The binder covers an exposed β-strand and the surrounding loops on a CarD-like/TRCF RNAP-interacting domain-containing protein from Eubacteriales. All structures and binding outcomes described here are computed, and none comes from an experiment.

Target sequence: MFAVGEYVYYASEGVCRVADICRAPLSGMPADRLYYVLHPFRNNGGVLYVPTDSESVFLRRLLTTEEANRLLNEIPAMEAFEEPNAKALRLRYTEAMHTHAPSEWVRVIKTVRERVSRMRGSSRAQRISETERGFAEDAKRYLYAELSLALDVPVGEMEQYIRSHIEACPA

Starting binder, an 82-residue minibinder: MSRRIRARVSVLPVDPDSDGDDIAFIIVVEYEADDGDLLSLPVWRVRRDPAERRRDLEKVREYFEERGLEEEYEAVLRRIER

Modelled complex:
């Protein structure tokens, strides 16, 4: 059970803060059930009431500082996805995002970056990169918000921080 | 593997004499799994002041659009405008 003030990852909303734990958050709701009151990091998500006893809801703690640094050190060894065609690759991106795991988000980002780089200047690359950039942007949004809290680095500086960390720590 | 998720949208007007008198409406999305288990309950409090209302509703619109609830958002607007 998570505590008030704790940061958690909630599936489909990303990083949230536990603002409260309450009963019957709206009139007419069952009085005997407890809810987390979650404030999403993303400004358009409203206030989320999530049952504390639901078995259908994915909630997890964020990475600790130690776990986040370990993830960064592992990035160079992580492999991009290899799939035979664009349809199979989109399925793999979809599966990766549904894991809600930071290492899988890194693999999405690496895969898109490598594919766009290899196809620079072709009209085919423009079509593929728009779809794949959507997956990478989503993965970056979730990953950078979580790492920002774990490493105490502003979200807007996170991409450069990661790049600098990788360059300073040769494999 | 893929769960069917059902979304139910409600608009709850707020009495100006209550403790939330700067709030005009509460918009609620109730997500349920196939077995009726409540997954989550996103809630927006929409303010009475026209400029603030517009900003609050824009956030709601973005959320609904991202989740394929565009028709439901239009229904929310009709209830609010009545």
């Amino acid at each position: 059970m998570f505590a008030v003030g704790e940061y958690v990852y909630y599936a489909s909303e990303g990083v949230c803060r536990v603002a409260d734990i309450c009963r019957a958050p709206l009139s007419g709701m069952p009085a005997d059930r407890l809810y987390y009151v979650l404030h999403p990091f993303r400004n358009n998500g409203g206030v989320l009431y999530v049952p504390t006893d639901s078995e259908s809801v994915f909630l997890r703690r964020l990475l600790t500082t130690e776990e986040a640094n370990r993830l960064l050190n592992e990035i160079p060894a992580m492999e991009a996805f290899e799939e035979p065609n664009a349809k199979a690759l989109r399925l793999r991106y979809t599966e990766a995002m549904h894991t809600h795991a930071p290492s899988e988000w890194v693999r999405v980002i690496k895969t898109v970056r490598e594919r766009v780089s290899r196809m620079r200047g072709s009209s085919r690359a423009q079509r593929i990169s728009e779809t794949e950039r959507g997956f990478a942007e989503d993965a970056k949004r979730y990953l950078y918000a979580e790492l920002s809290l774990a490493l105490d680095v502003p979200v807007g500086e996170m991409e450069q921080y990661i790049r600098s960390h990788i360059e300073a720590c040769p494999a | 593997m893929s769960r069917r998720i059902r979304a139910r949208v409600s608009v709850l007007p707020v009495d100006p004499d209550s403790d939330g008198d700067d709030i005009a409406f509460i918009i609620v999305v109730e997500y349920e799994a196939d077995d009726g288990d409540l997954l989550s309950l996103p809630v927006w409090r929409v303010r009475r002041d026209p400029a603030e209302r517009r900003r609050d509703l824009e956030k709601v619109r973005e959320y609904f659009e991202e989740r394929g609830l565009e028709e439901e958002y239009e229904a929310v607007l009709r209830r609010i405008e009545r």

The binder's third strand pairs with target V47 and Y49, while its first helix lies against target E13 and the loop from R42 to G46. Each mutant is compared with the parent sequence, the best design up to that point.

## Mutant 1: K59F

Binder K59, in the helix, rests against target N43 and N44. Relative to the parent sequence, K59F is predicted to make a better binder, and it is carried forward. F59 also reaches target G45, although binder E62 and Y63 lose their contacts. An uncharged side chain may suit this loop, which includes target R42, better than a positive lysine.

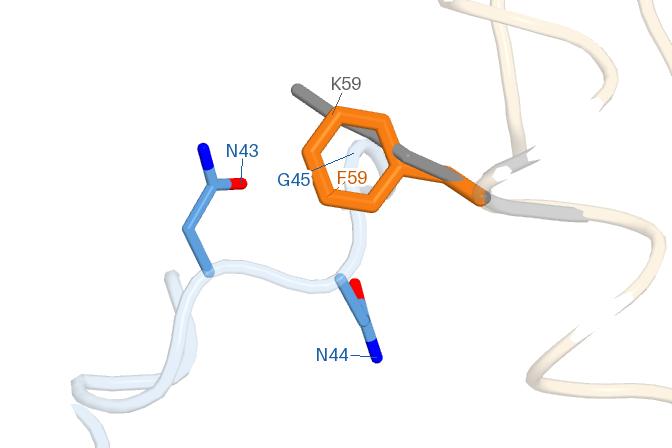
K59F beside target N43, N44 and G45, with the old side chain gray, the new one orange and target residues blue. Here and below, any dashes link polar atoms that lie close in one sampled model; some don't hold up in repeat predictions, and the text doesn't count them.

## Mutant 2: M1L and L41M

Binder M1 has no lasting target contact, while L41, in the third strand, lies against target L26, M29 and Y49. The mutant's predicted affinity comes out ahead, and both replacements enter the parent sequence. L1 remains free, M41 keeps the same partners, and binder Y63 regains its hydrogen bond to target E13. Flexible methionine may fit the hydrophobic patch better, but neither replacement is tested alone.

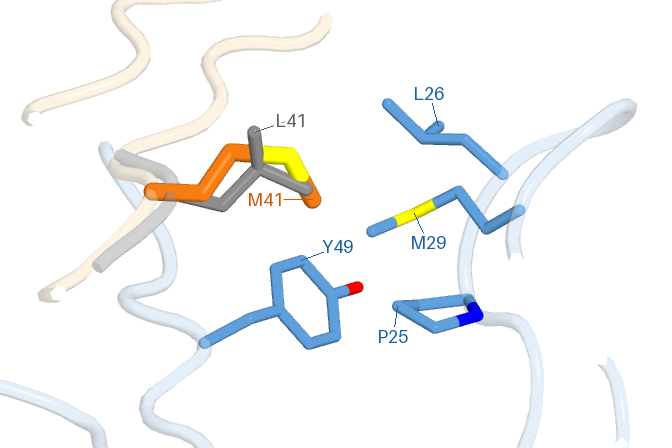
L41M with target P25, L26, M29 and Y49.

## Mutant 3: E30A

Binder E30, in the second strand, does not steadily touch the target. The E30A mutant's computed affinity probably stays level with the parent's, so the replacement is not kept. A30 is also out of contact, which likely explains why losing the charge matters little.

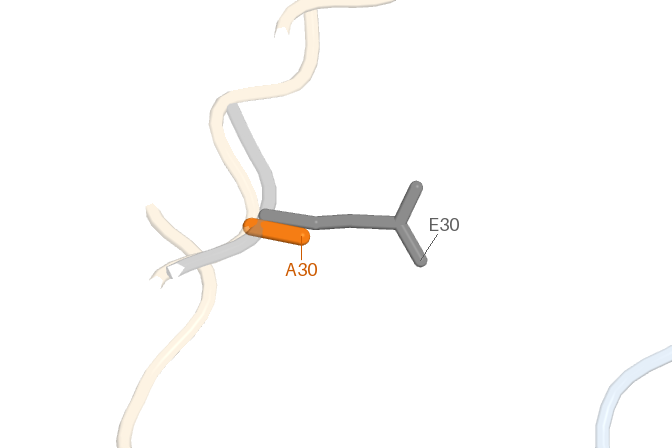
E30A, with no target residue near enough to draw.

## Mutant 4: S40I and V43D

Binder S40 touches and hydrogen-bonds to target Y10. Binder V43 pairs with the backbone of target V47 and leans on Y49. Carrying both replacements, the binder is predicted to be far weaker, and no reliable bound arrangement emerges. Isoleucine lacks serine's hydroxyl, and aspartate brings charge to a hydrophobic contact and favors strands less than valine does. Either could be responsible.

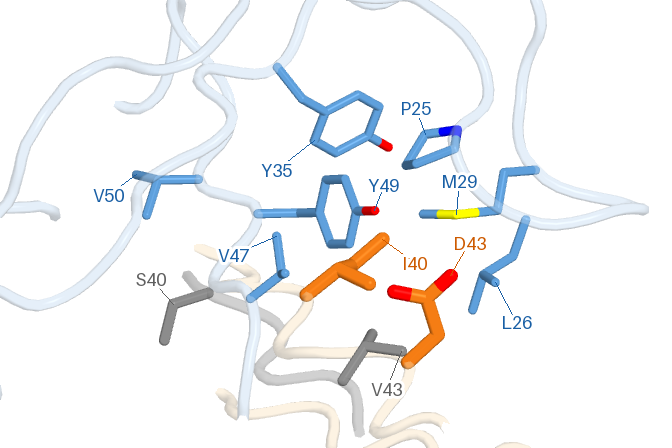
S40I and V43D laid onto the parent's pose, with target residues including L26, V47 and Y49.

## Mutant 5: W44Q

Binder W44 covers target G45 and G46 and hydrogen-bonds to the backbone of target N44. In the prediction, W44Q makes a much poorer binder, whose position on the target is uncertain. Glycines leave the backbone exposed, and a broad indole ring probably covers that surface in a way glutamine cannot.

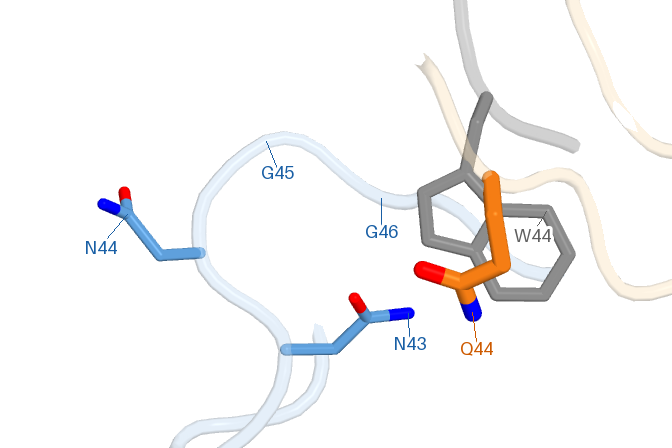
W44Q beside target N43, N44, G45 and G46.

## Mutant 6: Y63N

Binder Y63, in the helix, hydrogen-bonds to target E13. Set against the parent sequence, the mutant's predicted affinity comes out behind. N63 instead touches target N44 and hydrogen-bonds to it, while binder L39 and S40 lose packing against target V57 and Y10. The new bonds apparently do not make up for the loss of a large ring.

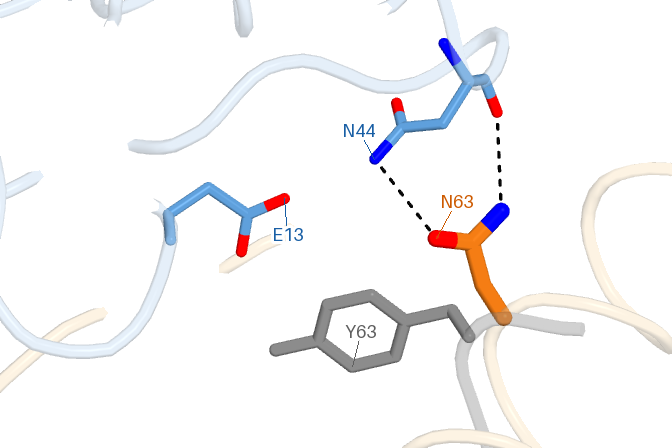
Y63N with target E13 and N44.

## Mutant 7: M41L and F59L

Binder M41 sits against target L26, M29 and Y49, and F59 spans target N43 to G45. The mutant's modelled affinity probably sinks below the parent's. L41 retains methionine's partners, whereas L59 touches only target N44. The cost could come from the return to leucine at 41, from reduced loop coverage, or from both.

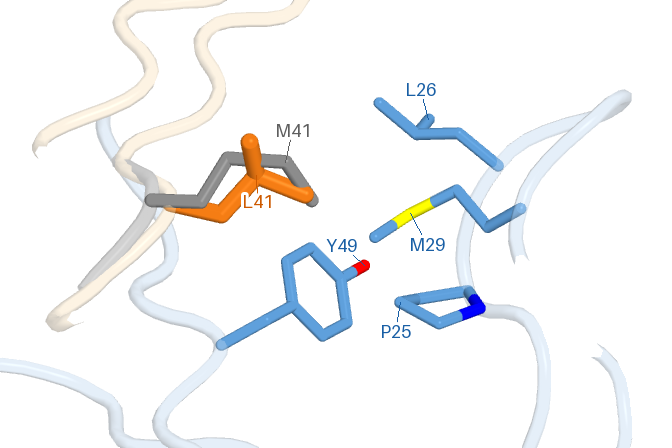
M41L with target P25, L26, M29 and Y49.

## Mutant 8: M41E

This replacement alters only binder M41, the partner of target L26, M29 and Y49. Carrying M41E, the binder is expected to be far weaker than the parent, and the model cannot place it with confidence. Glutamate has a similar length, but burying its charge among hydrophobic side chains is probably too costly.

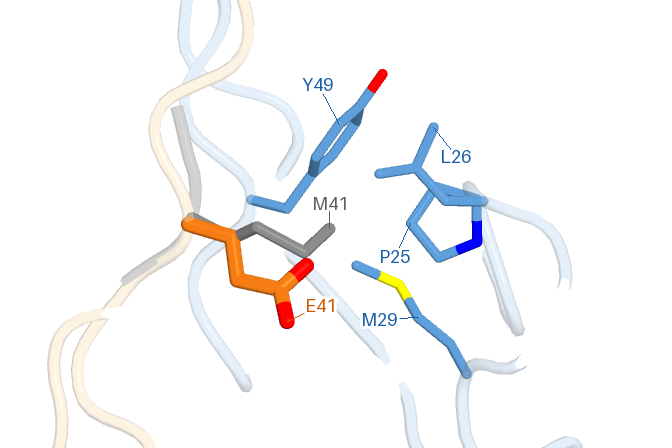
M41E among target P25, L26, M29 and Y49.

## Mutant 9: P42D and R67Y

Binder P42 touches target L48. Binder R67, in the helix, forms a salt bridge with target E13 and a hydrogen bond to the S12 backbone. Together the replacements make a much poorer binder in the prediction. D42 still touches target L48, and Y67 hydrogen-bonds to target S12 and E13, but the salt bridge is gone and binder Y63 releases E13. Removing a positive charge and adding a negative one near this glutamate may both be unfavorable.

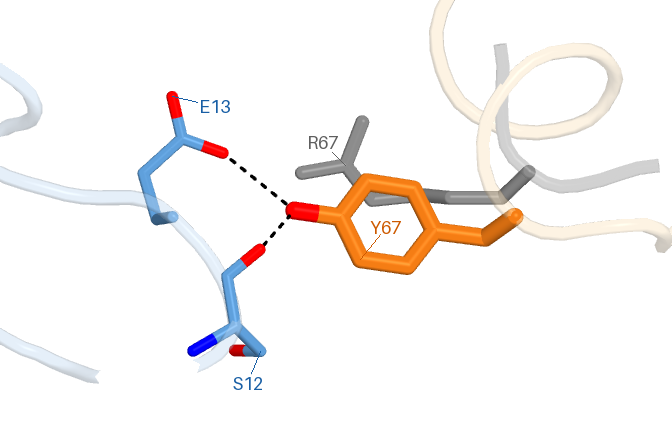
R67Y with target S12 and E13.

## Mutant 10: L39M and R45L

In the third strand, binder L39 lies against target S56 and V57, while R45 only grazes target P25, L26 and Y49. Predicted affinity comes out even, and the parent sequence stands. M39 keeps leucine's partners and L45 makes no persistent contact, so the interface appears little changed.

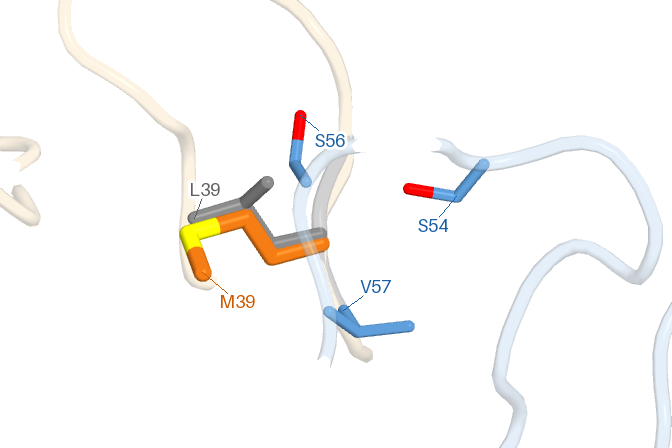
L39M with target S54, S56 and V57.

## Mutant 11: L39V and S40E

Binder L39 contacts target S56 and V57, and its neighbor S40 hydrogen-bonds to target Y10. The mutant's computed affinity probably stays level, and neither replacement is retained. The shorter V39 loses target V57, while E40 preserves the bond to Y10 and also reaches L48. Both changes may be mild, or they may offset each other.

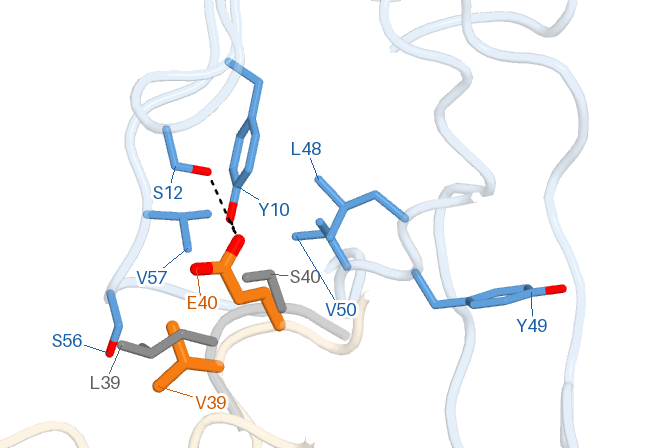
L39V and S40E with target residues including Y10, L48, S56 and V57.

## Mutant 12: D37P and F59Y

Binder D37, in the loop before the third strand, forms a salt bridge with target R33, and F59 covers target N43 to G45. With both replacements, the binder is probably weaker than the parent, according to the model. P37 scarcely reaches target R33, Y59 touches only N44, and binder W44 loses its hydrogen bond. The missing salt bridge is a plausible cause, but its effect cannot be separated from that of the tyrosine.

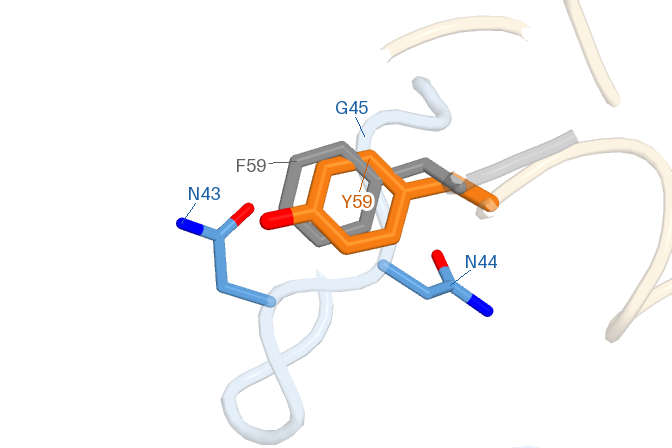
F59Y beside target N43, N44 and G45.

## Mutant 13: L38E and M41V

Binder L38, in the same loop, touches target P51, while M41 meets target L26, M29 and Y49. The pair is predicted to make a much poorer binder. E38 gains a salt bridge with target R33 and hydrogen bonds to Y35 and S54. V41 keeps its backbone pairing, but its side chain reaches only target M29. An underfilled hydrophobic patch may outweigh the polar gains, although E38 could carry its own cost.

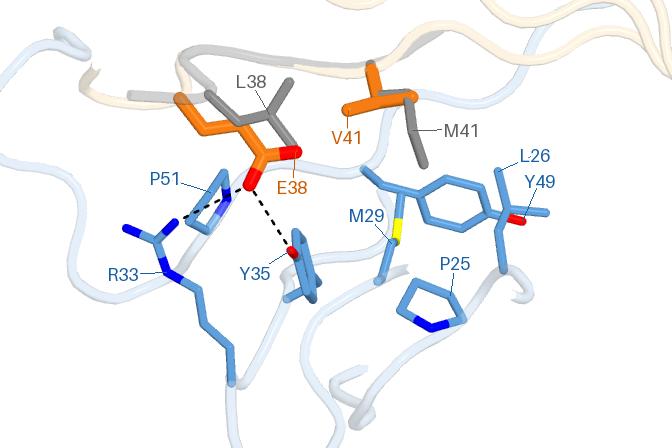
M41V and L38E with target residues including L26, M29, R33, Y35, Y49 and P51.

## Mutant 14: L39M

Here binder L39, which rests on target S56 and V57, is replaced alone. Predicted affinity comes out even with the parent's, and leucine stays. M39 touches the same residues, suggesting that this site accepts either hydrophobic side chain.

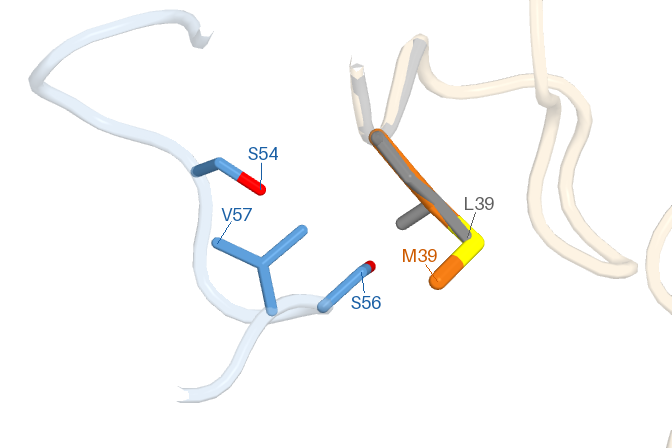
L39M beside target S54, S56 and V57.

## Mutant 15: P42M

Binder P42, within the paired strand, touches only target L48. The P42M mutant's modelled affinity probably rises above the parent's, and it becomes the new parent sequence. M42 extends across target E13, G46, V47 and L48, and binder M41 now also reaches target P25. The longer, uncharged side chain likely fills space that proline leaves open, and removing proline may also ease the strand's geometry.

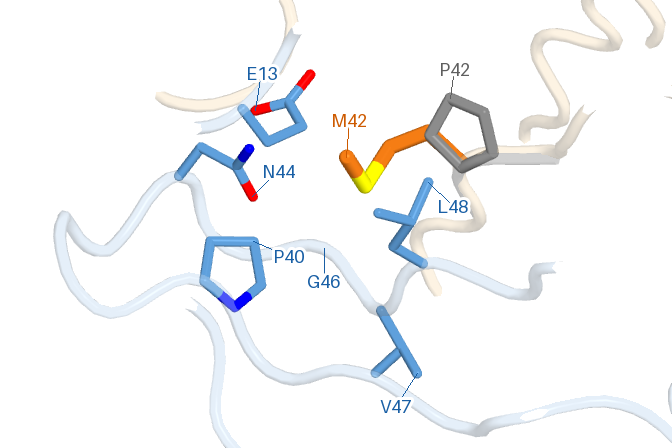
P42M with target E13, P40, N44, G46, V47 and L48.

## Mutant 16: Y63F

Binder Y63 now lies against target E13 and N44 and hydrogen-bonds to E13. Carrying Y63F, the binder is probably no different in predicted affinity, and tyrosine is retained. F63 touches only target N44. Read alongside Y63N, this suggests that the ring matters more than its hydroxyl.

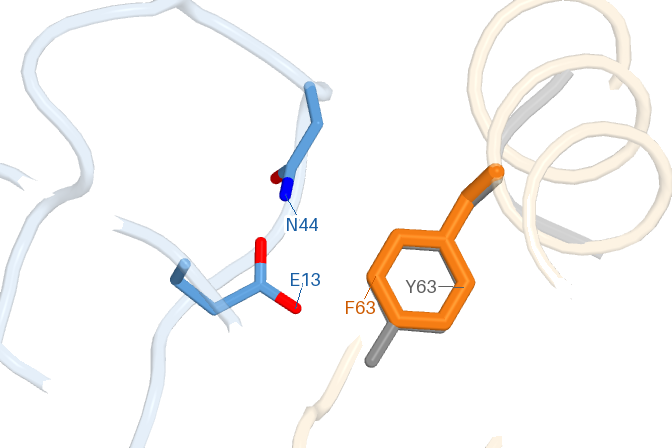
Y63F with target E13 and N44.

## Mutant 17: F59Q

Binder F59 still covers target N43, N44 and G45. F59Q makes an equivalent binder in the prediction and is not adopted. Q59 touches only target N44, so the wider contact appears dispensable, at least with binder M42 present. The earlier gain from K59F may therefore owe more to removing lysine than to adding a ring.

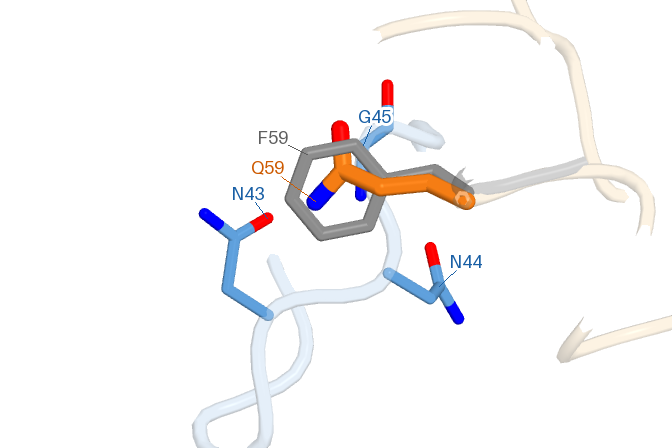
F59Q beside target N43, N44 and G45.

## The resulting design

The best design is mutant 15, which carries M1L, L41M, P42M and K59F. It is predicted to bind far better than the starting sequence, and its interface is modelled with confidence.

Final sequence: LSRRIRARVSVLPVDPDSDGDDIAFIIVVEYEADDGDLLSMMVWRVRRDPAERRRDLEFVREYFEERGLEEEYEAVLRRIER

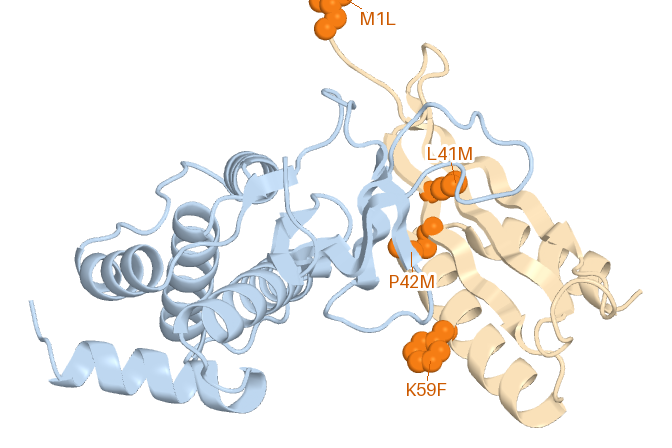
The final complex, with the target pale blue, the binder pale orange and side chains that differ from the start as orange spheres.

## What the target favors

The predictions favor a binder strand that pairs with target V47 and Y49 and covers the surface on both sides. Binder position 41 calls for a long hydrophobic side chain against target L26, M29 and Y49, and position 42 does better with methionine than proline. Tryptophan at 44 suits target G45 and G46. Valine at 43 and a hydrogen-bonding partner for target Y10 at 40 are worth keeping, though the evidence comes from paired replacements.

In the binder's helix, the predictions favor an aromatic ring at 63 and phenylalanine or glutamine at 59. Salt bridges from binder D37 to target R33 and from binder R67 to target E13 also appear useful, although neither is tested alone. Binder positions 30, 39 and 45 tolerate the replacements tried.

The clearest choices to avoid are glutamate at binder position 41, glutamine at 44 and asparagine at 63. Valine at 41 and aspartate at 42 or 43 are also suspect, since each occurs in a double mutant with a large predicted loss.